Student: Which surface of the target does this binder cover?

Tutor: The target is an SsgA family sporulation and cell division regulator from Actinomycetes. The binder, a 69-residue helical miniprotein, lies across several of its strands and reaches its N-terminus, nearby loops and a flanking helix. All structures and outcomes here are computed predictions, not measurements.

Student: The target sequence is: MPWELREHAGRHYAVLFHYALPDDAWAVELSEAVPAPATGAENPNAAVTHLPGAAFLVALVPDEDPNLHPTVRVYSPDERVVPYEVMRWFMEQVADQVERCRIAFEQGEPEAAE

The starting binder, our first incumbent, is: MTIFEKQRANKREAKRRVREFERAGIRLTAEDIRLLEFAIAYANDGNPAMRDLYAEKFLASLAETIRRQ

Folding the sequences together gives this model.
């Protein structure tokens, strides 16, 4: 699964991982998950109960230029309240991605040399 | 295959496909690219149902992109 799901206080959150080609960076997105449609054309997998929603936080982790720093961009209205445990979980995922990129730079990964 | 190795493979395939569209004269939007990346990720995760869902979403978004060009 390209995302992970976590429930907190009756709400569901998703952390989504993909490569943001326009930004030349890995993207780690935090959203409030939405209920998946009933089984059918819109939800062909009955085990999927929730889907990622619109991201309200996006971390960008550059992997092409070692001089660029990771950033976190806020997309939500000022009124959004993010539970501490959800924020900590999100930042742990971001930290893991930052560490993977650091290791790749130090090892001279072939993809980085392209 | 580790999750990191899967992420790198997904990045490589996404870059290749975007270059193919550019050679065909099609400049994908960020949303087009995002949908394509999910389809690739689900294909490589062994989930053809979700791959097909996102491929269909990608094609719909792409059709709109082409109409606006």
């Amino acid at each position: 699964m390209p995302w992970e799901l976590r429930e907190h206080a009756g709400r569901h959150y998703a952390v989504l991982f993909h490569y943001a080609l326009p930004d030349d960076a890995w993207a780690v997105e935090l959203s409030e998950a939405v209920p998946a449609p009933a089984t059918g054309a819109e939800n062909p997998n009955a085990a999927v109960t929730h889907l990622p929603g619109a991201a309200f936080l996006v971390a960008l982790v550059p992997d092409e230029d070692p001089n660029l720093h990771p950033t976190v961009r806020v997309y939500s209205p000022d009124e959004r309240v993010v539970p501490y445990e959800v924020m900590r979980w999100f930042m742990e995922q971001v930290a893991d991605q930052v560490e993977r990129c650091r290791i790749a730079f130090e090892q001279g990964e072939p993809e980085a040399a392209e | 295959m580790t999750i990191f190795e899967k992420q790198r493979a997904n990045k490589r395939e996404a870059k290749r496909r975007v270059r193919e569209f550019e050679r065909a004269g099609i400049r994908l939007t960020a949303e087009d690219i995002r949908l394509l990346e999910f389809a690739i990720a689900y294909a490589n995760d062994g989930n053809p149902a979700m791959r097909d869902l996102y491929a269909e979403k990608f094609l719909a978004s792409l059709a709109e992109t082409i109409r606006r060009q």

The first trial is R8M. Binder Arg8, in helix 1, only grazes target Trp26, Ala104 and Glu109 through Glu111. What is the predicted effect on binding?

Tutor: None. Met8 rests against target Glu111, apparently replacing one marginal contact with another. The incumbent stays unless a variant beats it.

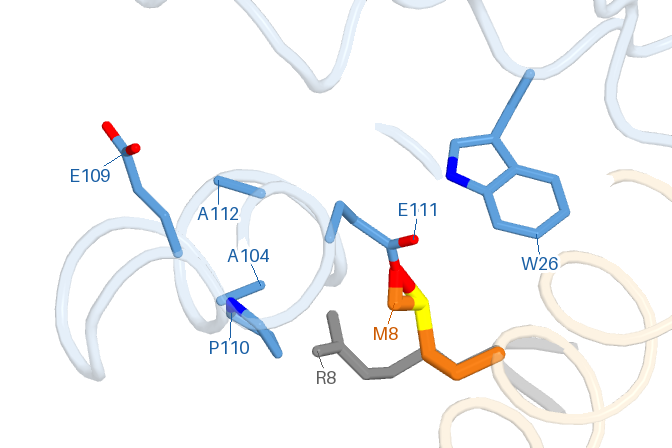
R8M near target Trp26, Ala104 and Glu111, with the old side chain gray, the new one orange and target residues blue. In every panel, a dashed line is a polar contact in that particular model; only those that persist from model to model count as bonds in the text.

Student: Binder Lys57, in helix 3, forms a salt bridge with target Glu42. Is K57H positive, negative or null for predicted affinity?

Tutor: Null, most likely. The variant cannot be placed reliably on the target, so its contacts offer no explanation.

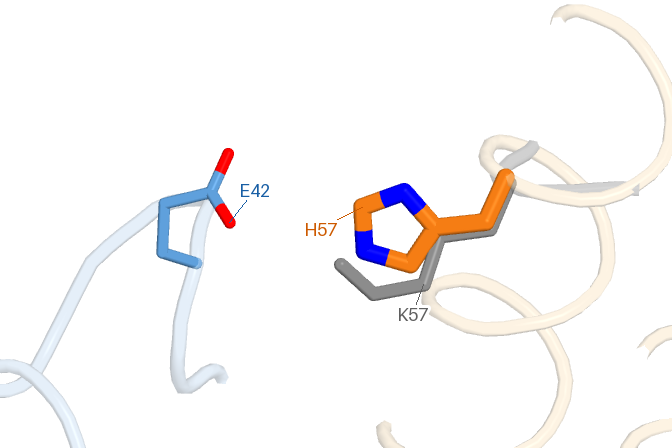
K57H near target Glu42, with the variant laid onto the earlier design's pose.

Student: Binder Glu37, in helix 2, touches target Tyr19 and hydrogen-bonds to its backbone. Does E37Y raise predicted binding?

Tutor: It does, greatly, and the variant becomes the incumbent. Tyr37 lies against target His18, Tyr19 and Trp26, while binder Ile3 gains contact with target Arg100, and binder Phe38 with target His18. This aromatic patch probably suits a ring better than a carboxylate, which is costly to remove from water.

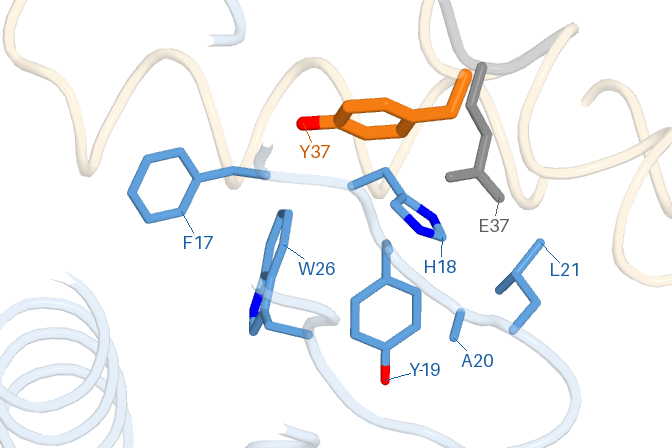
E37Y among target His18, Tyr19 and Trp26.

Student: Binder Arg19, in helix 1, has no lasting target contact. Does R19Q retain, exceed or fall short of the incumbent's modelled binding?

Tutor: It retains it. Gln19 finds no steady partner either, which likely explains the tie.

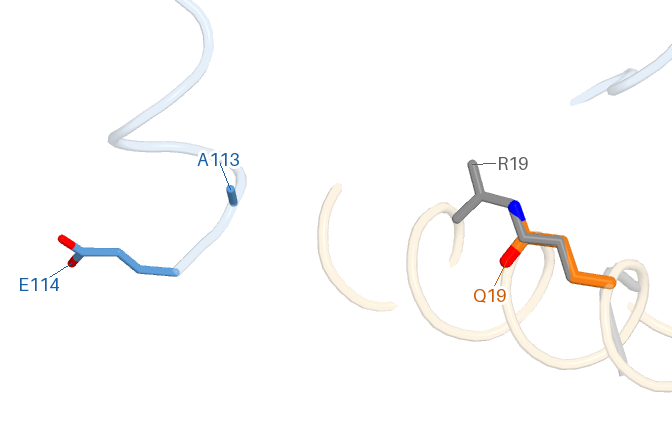
R19Q with target Ala113 and Glu114.

Student: Binder Tyr42, in helix 2, touches target Pro2 and hydrogen-bonds to Trp3. Is Y42F predicted to help, hurt or be neutral?

Tutor: It helps, and is carried forward. Phe42 nestles against target Met1, Pro2 and Trp3. Binder Met50 now reaches target Trp3 and Val48, and binder Lys11 forms a salt bridge with target Glu111. Losing the hydroxyl may let the ring settle better on this largely nonpolar patch.

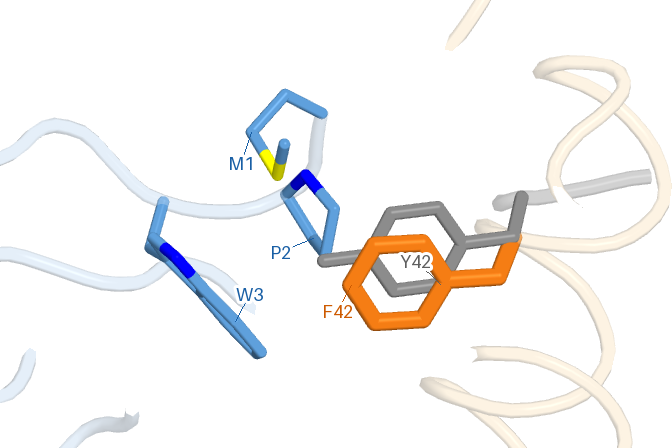
Y42F beside target Met1, Pro2 and Trp3.

Student: Binder Asp45, in helix 2, hydrogen-bonds to the backbone of target Met1. What word describes the computed effect of D45E?

Tutor: Decline, and a large one. Glu45 has no stable contact and the binder shifts. Its Ile3 moves from target Arg100 to Met1 and Pro2, and its Gln7 trades a hydrogen bond to target Gln97 for one to the Phe17 backbone. The longer acid may fit the original pose poorly, though the contacts don't show why.

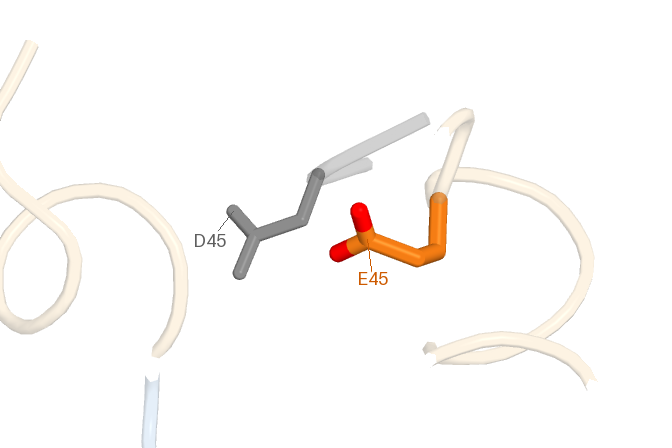
D45E, with the old binder laid onto the new pose.

Student: Binder Gln7, in helix 1, touches target Trp26 and hydrogen-bonds to Gln97 and Arg100. Is Q7S positive, negative or null for expected affinity?

Tutor: Strongly negative, most likely. Ser7 still meets target Trp26 but makes neither hydrogen bond, and binder Ile3 loses target Arg100. Serine is presumably too short to reach those polar partners.

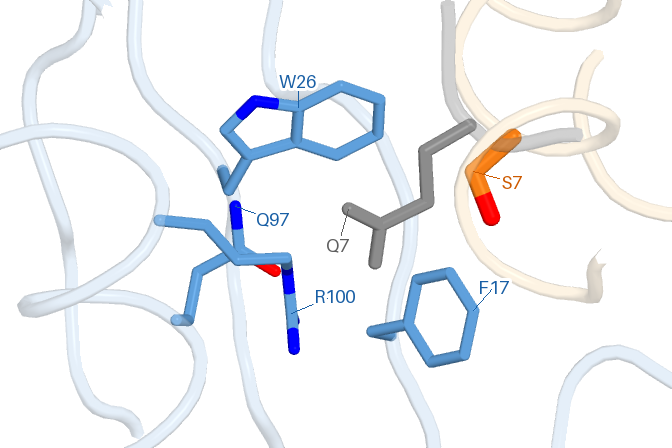
Q7S with target Trp26, Gln97 and Arg100.

Student: Binder Phe38, in helix 2, contacts target Pro2, Leu16 and His18. Does F38I raise modelled binding?

Tutor: It does, giving a new incumbent. Ile38 touches only target Leu16, but packing appears elsewhere: binder Gln7, Arg34 and Leu53 against target Arg100, Glu29 and Pro37, respectively. A smaller hydrophobic side chain may let the surrounding interface close up.

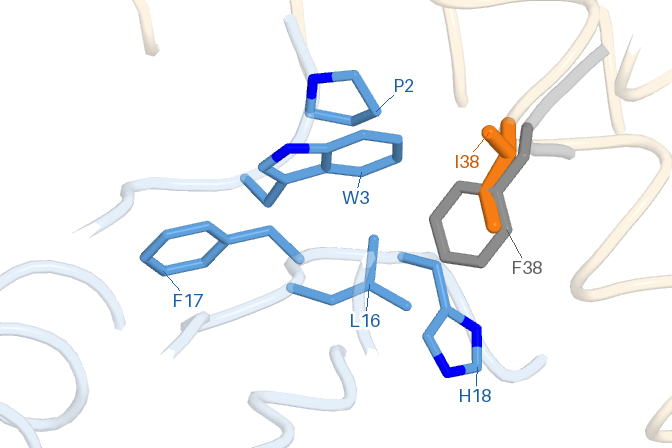
F38I near target Pro2, Leu16 and His18.

Student: Binder Ile3, in helix 1, leans on target Arg100. Does I3T retain, exceed or fall short of the incumbent's predicted binding?

Tutor: It retains it. Thr3 makes the same contact, so a smaller branched side chain seems sufficient.

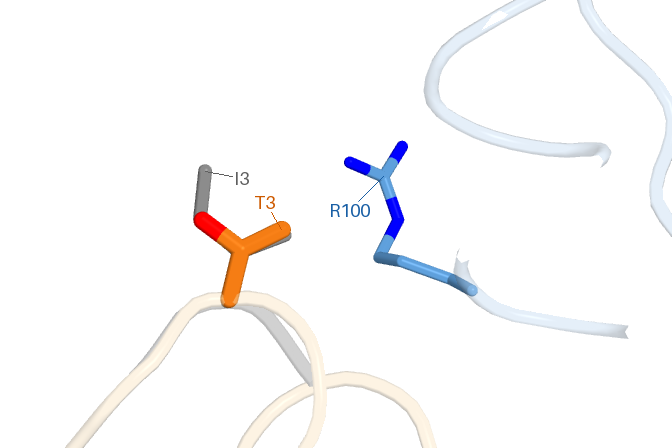
I3T beside target Arg100.

Student: Binder Ala41, in helix 2, sits against target Pro2. In the predictions, does A41T help, hurt or do neither?

Tutor: Neither. Thr41 keeps that contact, and binder Ile38 also reaches target Pro2. There appears to be room for a little more bulk, but no reward for it.

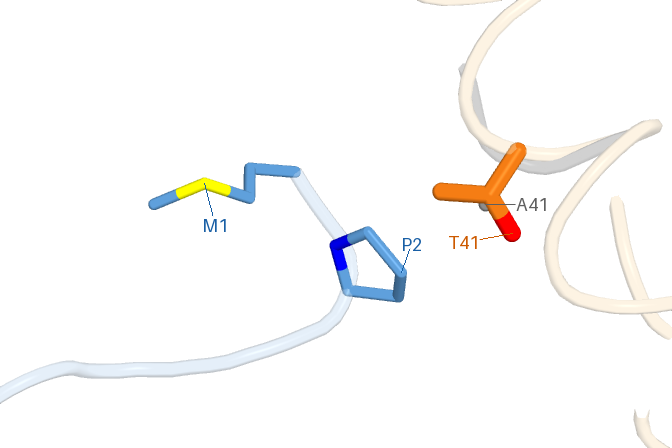
A41T near target Met1 and Pro2.

Student: Binder Phe4, in helix 1, covers target Arg100, Ile103 and Ala104. What is the predicted consequence of F4Y?

Tutor: None. Tyr4 keeps target Arg100 and Ala104, loses Ile103, and both touches and hydrogen-bonds to Glu109. Binder Phe42 also reaches target Val48. The gains and the loss may cancel.

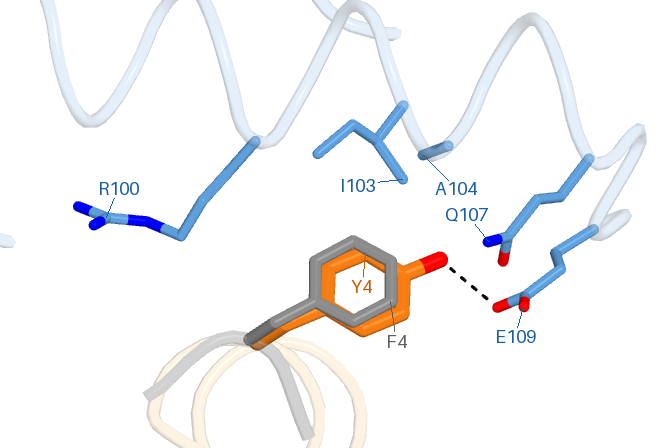
F4Y with target Arg100, Ile103, Ala104 and Glu109.

Student: Binder Phe42 rests on target Met1, Pro2 and Trp3. Is the substitution F42L positive, negative or null for computed affinity?

Tutor: Null, most likely. Leu42 covers the same residues, although binder Met50 loses target Trp3. This patch apparently does not require an aromatic partner.

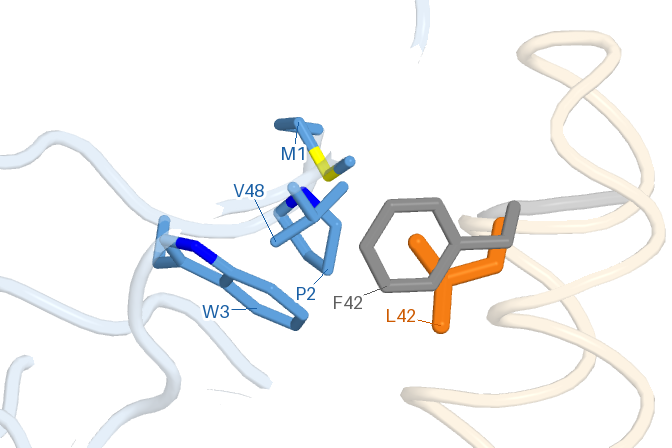
F42L beside target Met1, Pro2, Trp3 and Val48.

Student: Binder Asp45 still has its hydrogen bond to the backbone of target Met1. Does D45I raise predicted binding?

Tutor: It doesn't; the prediction is flat. Ile45 lies against target Met1 without the hydrogen bond. Either nonpolar contact compensates, or that bond contributes little.

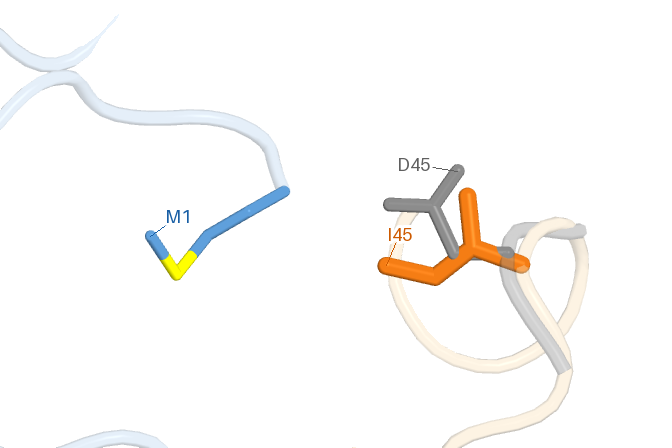
D45I next to target Met1.

Student: Binder Tyr54, in helix 3, contacts target Trp3. Does Y54R retain, exceed or fall short of the incumbent's expected binding?

Tutor: It falls short. Arg54 merely brushes target Leu51 and Pro52. Binder Arg34, Met50 and Leu53 also lose their packing against target Glu29, Trp3 and Pro37, respectively. The ring probably helps seat helix 3 in a way that a flexible, charged side chain cannot.

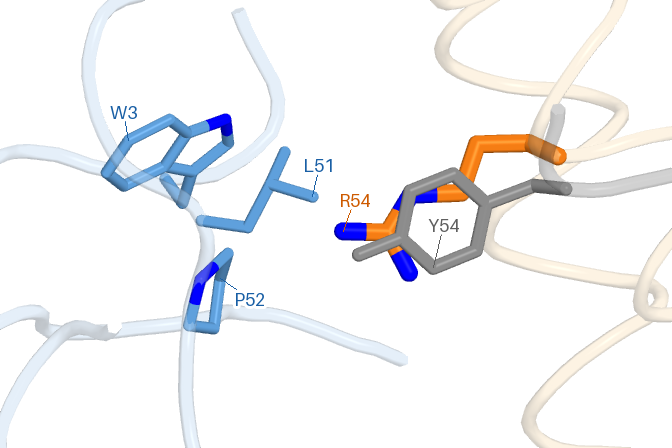
Y54R with target Trp3, Leu51 and Pro52.

Student: Binder Arg19 has no steady partner on the target. Is R19F predicted to help, hurt or be neutral?

Tutor: Neutral. Phe19 stays unengaged, just as glutamine does. A hydrophobic ring seems to add nothing without a surface to rest on.

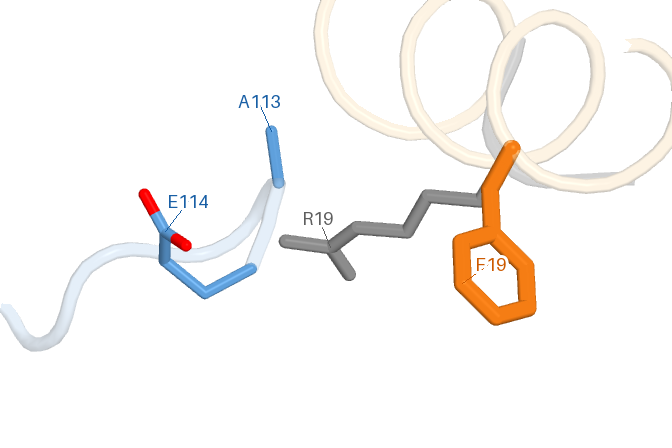
R19F with target Ala113 and Glu114.

Student: D45G removes the binder side chain that hydrogen-bonds to target Met1. What is the modelled effect?

Tutor: None. Gly45 makes no lasting contact, which suggests that the bond is dispensable in this incumbent. The D45E penalty may therefore come from something glutamate introduces, though that trial uses a binder that still has Phe38.

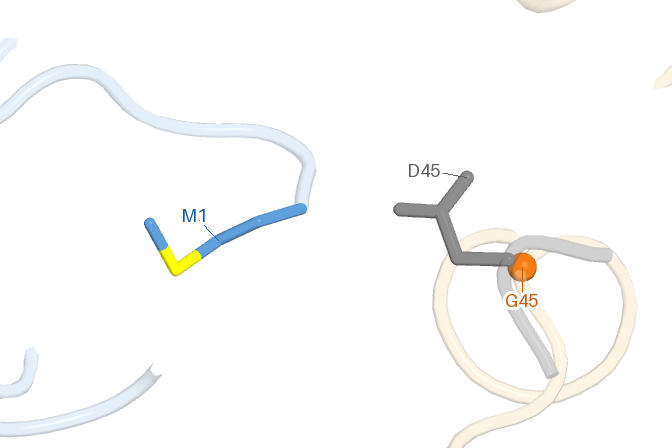
D45G next to target Met1.

Student: Returning to binder Phe42, on target Met1, Pro2 and Trp3, does F42M raise computed binding?

Tutor: It doesn't; the two are about level. Met42 keeps those contacts, while binder Met50 again loses target Trp3. Phenylalanine, leucine and methionine all serve, so nonpolar character probably matters more than exact shape.

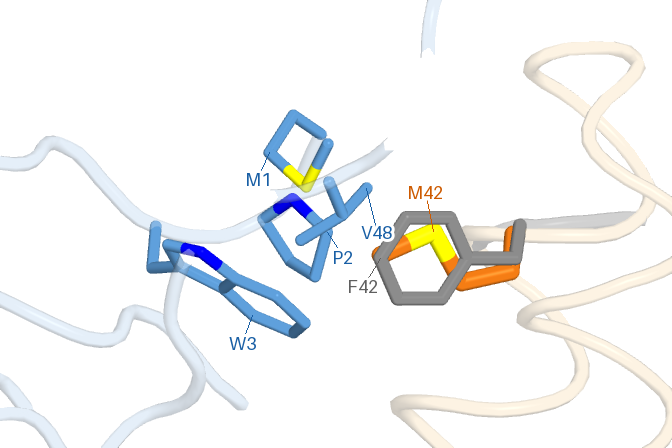
F42M beside target Met1, Pro2, Trp3 and Val48.

Student: Binder Ile38 sits on target Leu16. Is I38W positive, negative or null for predicted affinity?

Tutor: Very negative, most likely. Trp38 touches target Leu16 and His18 and hydrogen-bonds to the Phe17 backbone. Binder Lys11 gains a hydrogen bond to target Tyr19, and binder Met50 and Leu53 reach target Leu51. However, binder Phe4 loses target Arg100, and binder Tyr54 loses target Trp3. As with phenylalanine, bulk here seems to add local contacts at the expense of the wider fit.

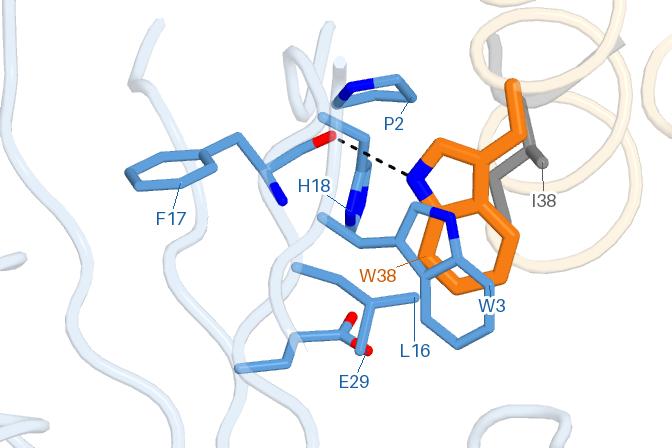
I38W among target Leu16, Phe17 and His18.

Student: Binder Tyr37 lies against target His18, Tyr19 and Trp26. Does Y37V retain, exceed or fall short of the incumbent's modelled binding?

Tutor: It falls short. Val37 keeps only target Tyr19. Binder Gln7 loses its hold on target Arg100, and binder Arg34 its packing against target Glu29. Binder Ile38, Phe42 and Asp45 pick up target His18, Leu16 and Pro2, respectively, without making up the difference. Valine is likely too small to span the aromatic patch.

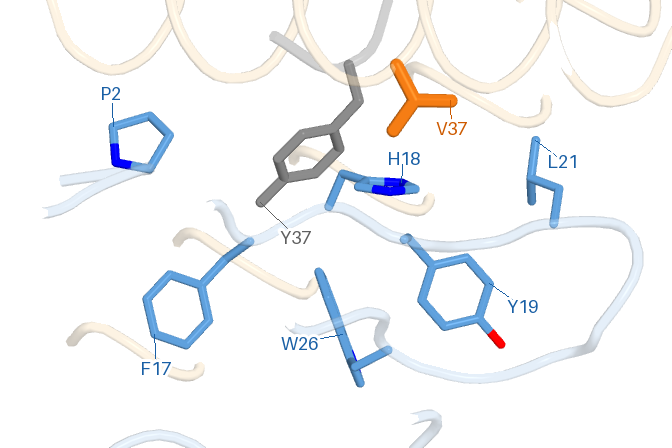
Y37V among target His18, Tyr19 and Trp26.

Student: Which design ranks highest overall?

Tutor: The one carrying E37Y, Y42F and F38I. It is predicted to bind far better than the start, and its interface is modelled with confidence.

Its sequence is: MTIFEKQRANKREAKRRVREFERAGIRLTAEDIRLLYIAIAFANDGNPAMRDLYAEKFLASLAETIRRQ

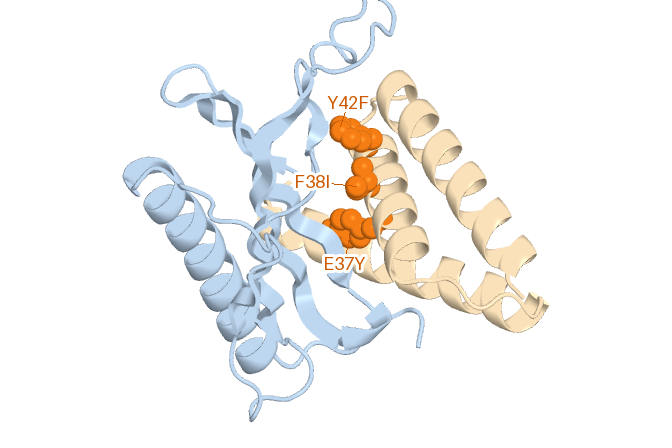
The whole final complex, with the target pale blue, the binder pale orange and the side chains that differ from the start as orange spheres.

Student: What does this target want from a binder?

Tutor: The predictions favor hydrophobic side chains of the proper size along binder helix 2. That means tyrosine at 37 across target His18, Tyr19 and Trp26, a compact isoleucine at 38 on target Leu16, and phenylalanine, leucine or methionine at 42 against the target's N-terminus. On either side, they favor binder Gln7, long enough to hydrogen-bond to target Gln97 and Arg100, and the ring of binder Tyr54 on target Trp3.

Binder positions 3, 4, 8, 19 and 41 tolerate the substitutions tried, as does 57 with less certainty, and 45 accepts isoleucine or glycine. The predictions argue against glutamate or valine at 37, large rings at 38, the tyrosine hydroxyl at 42, serine at 7, arginine at 54 and glutamate at 45. They favor a side chain that lets the whole interface fit, even when it makes fewer contacts of its own.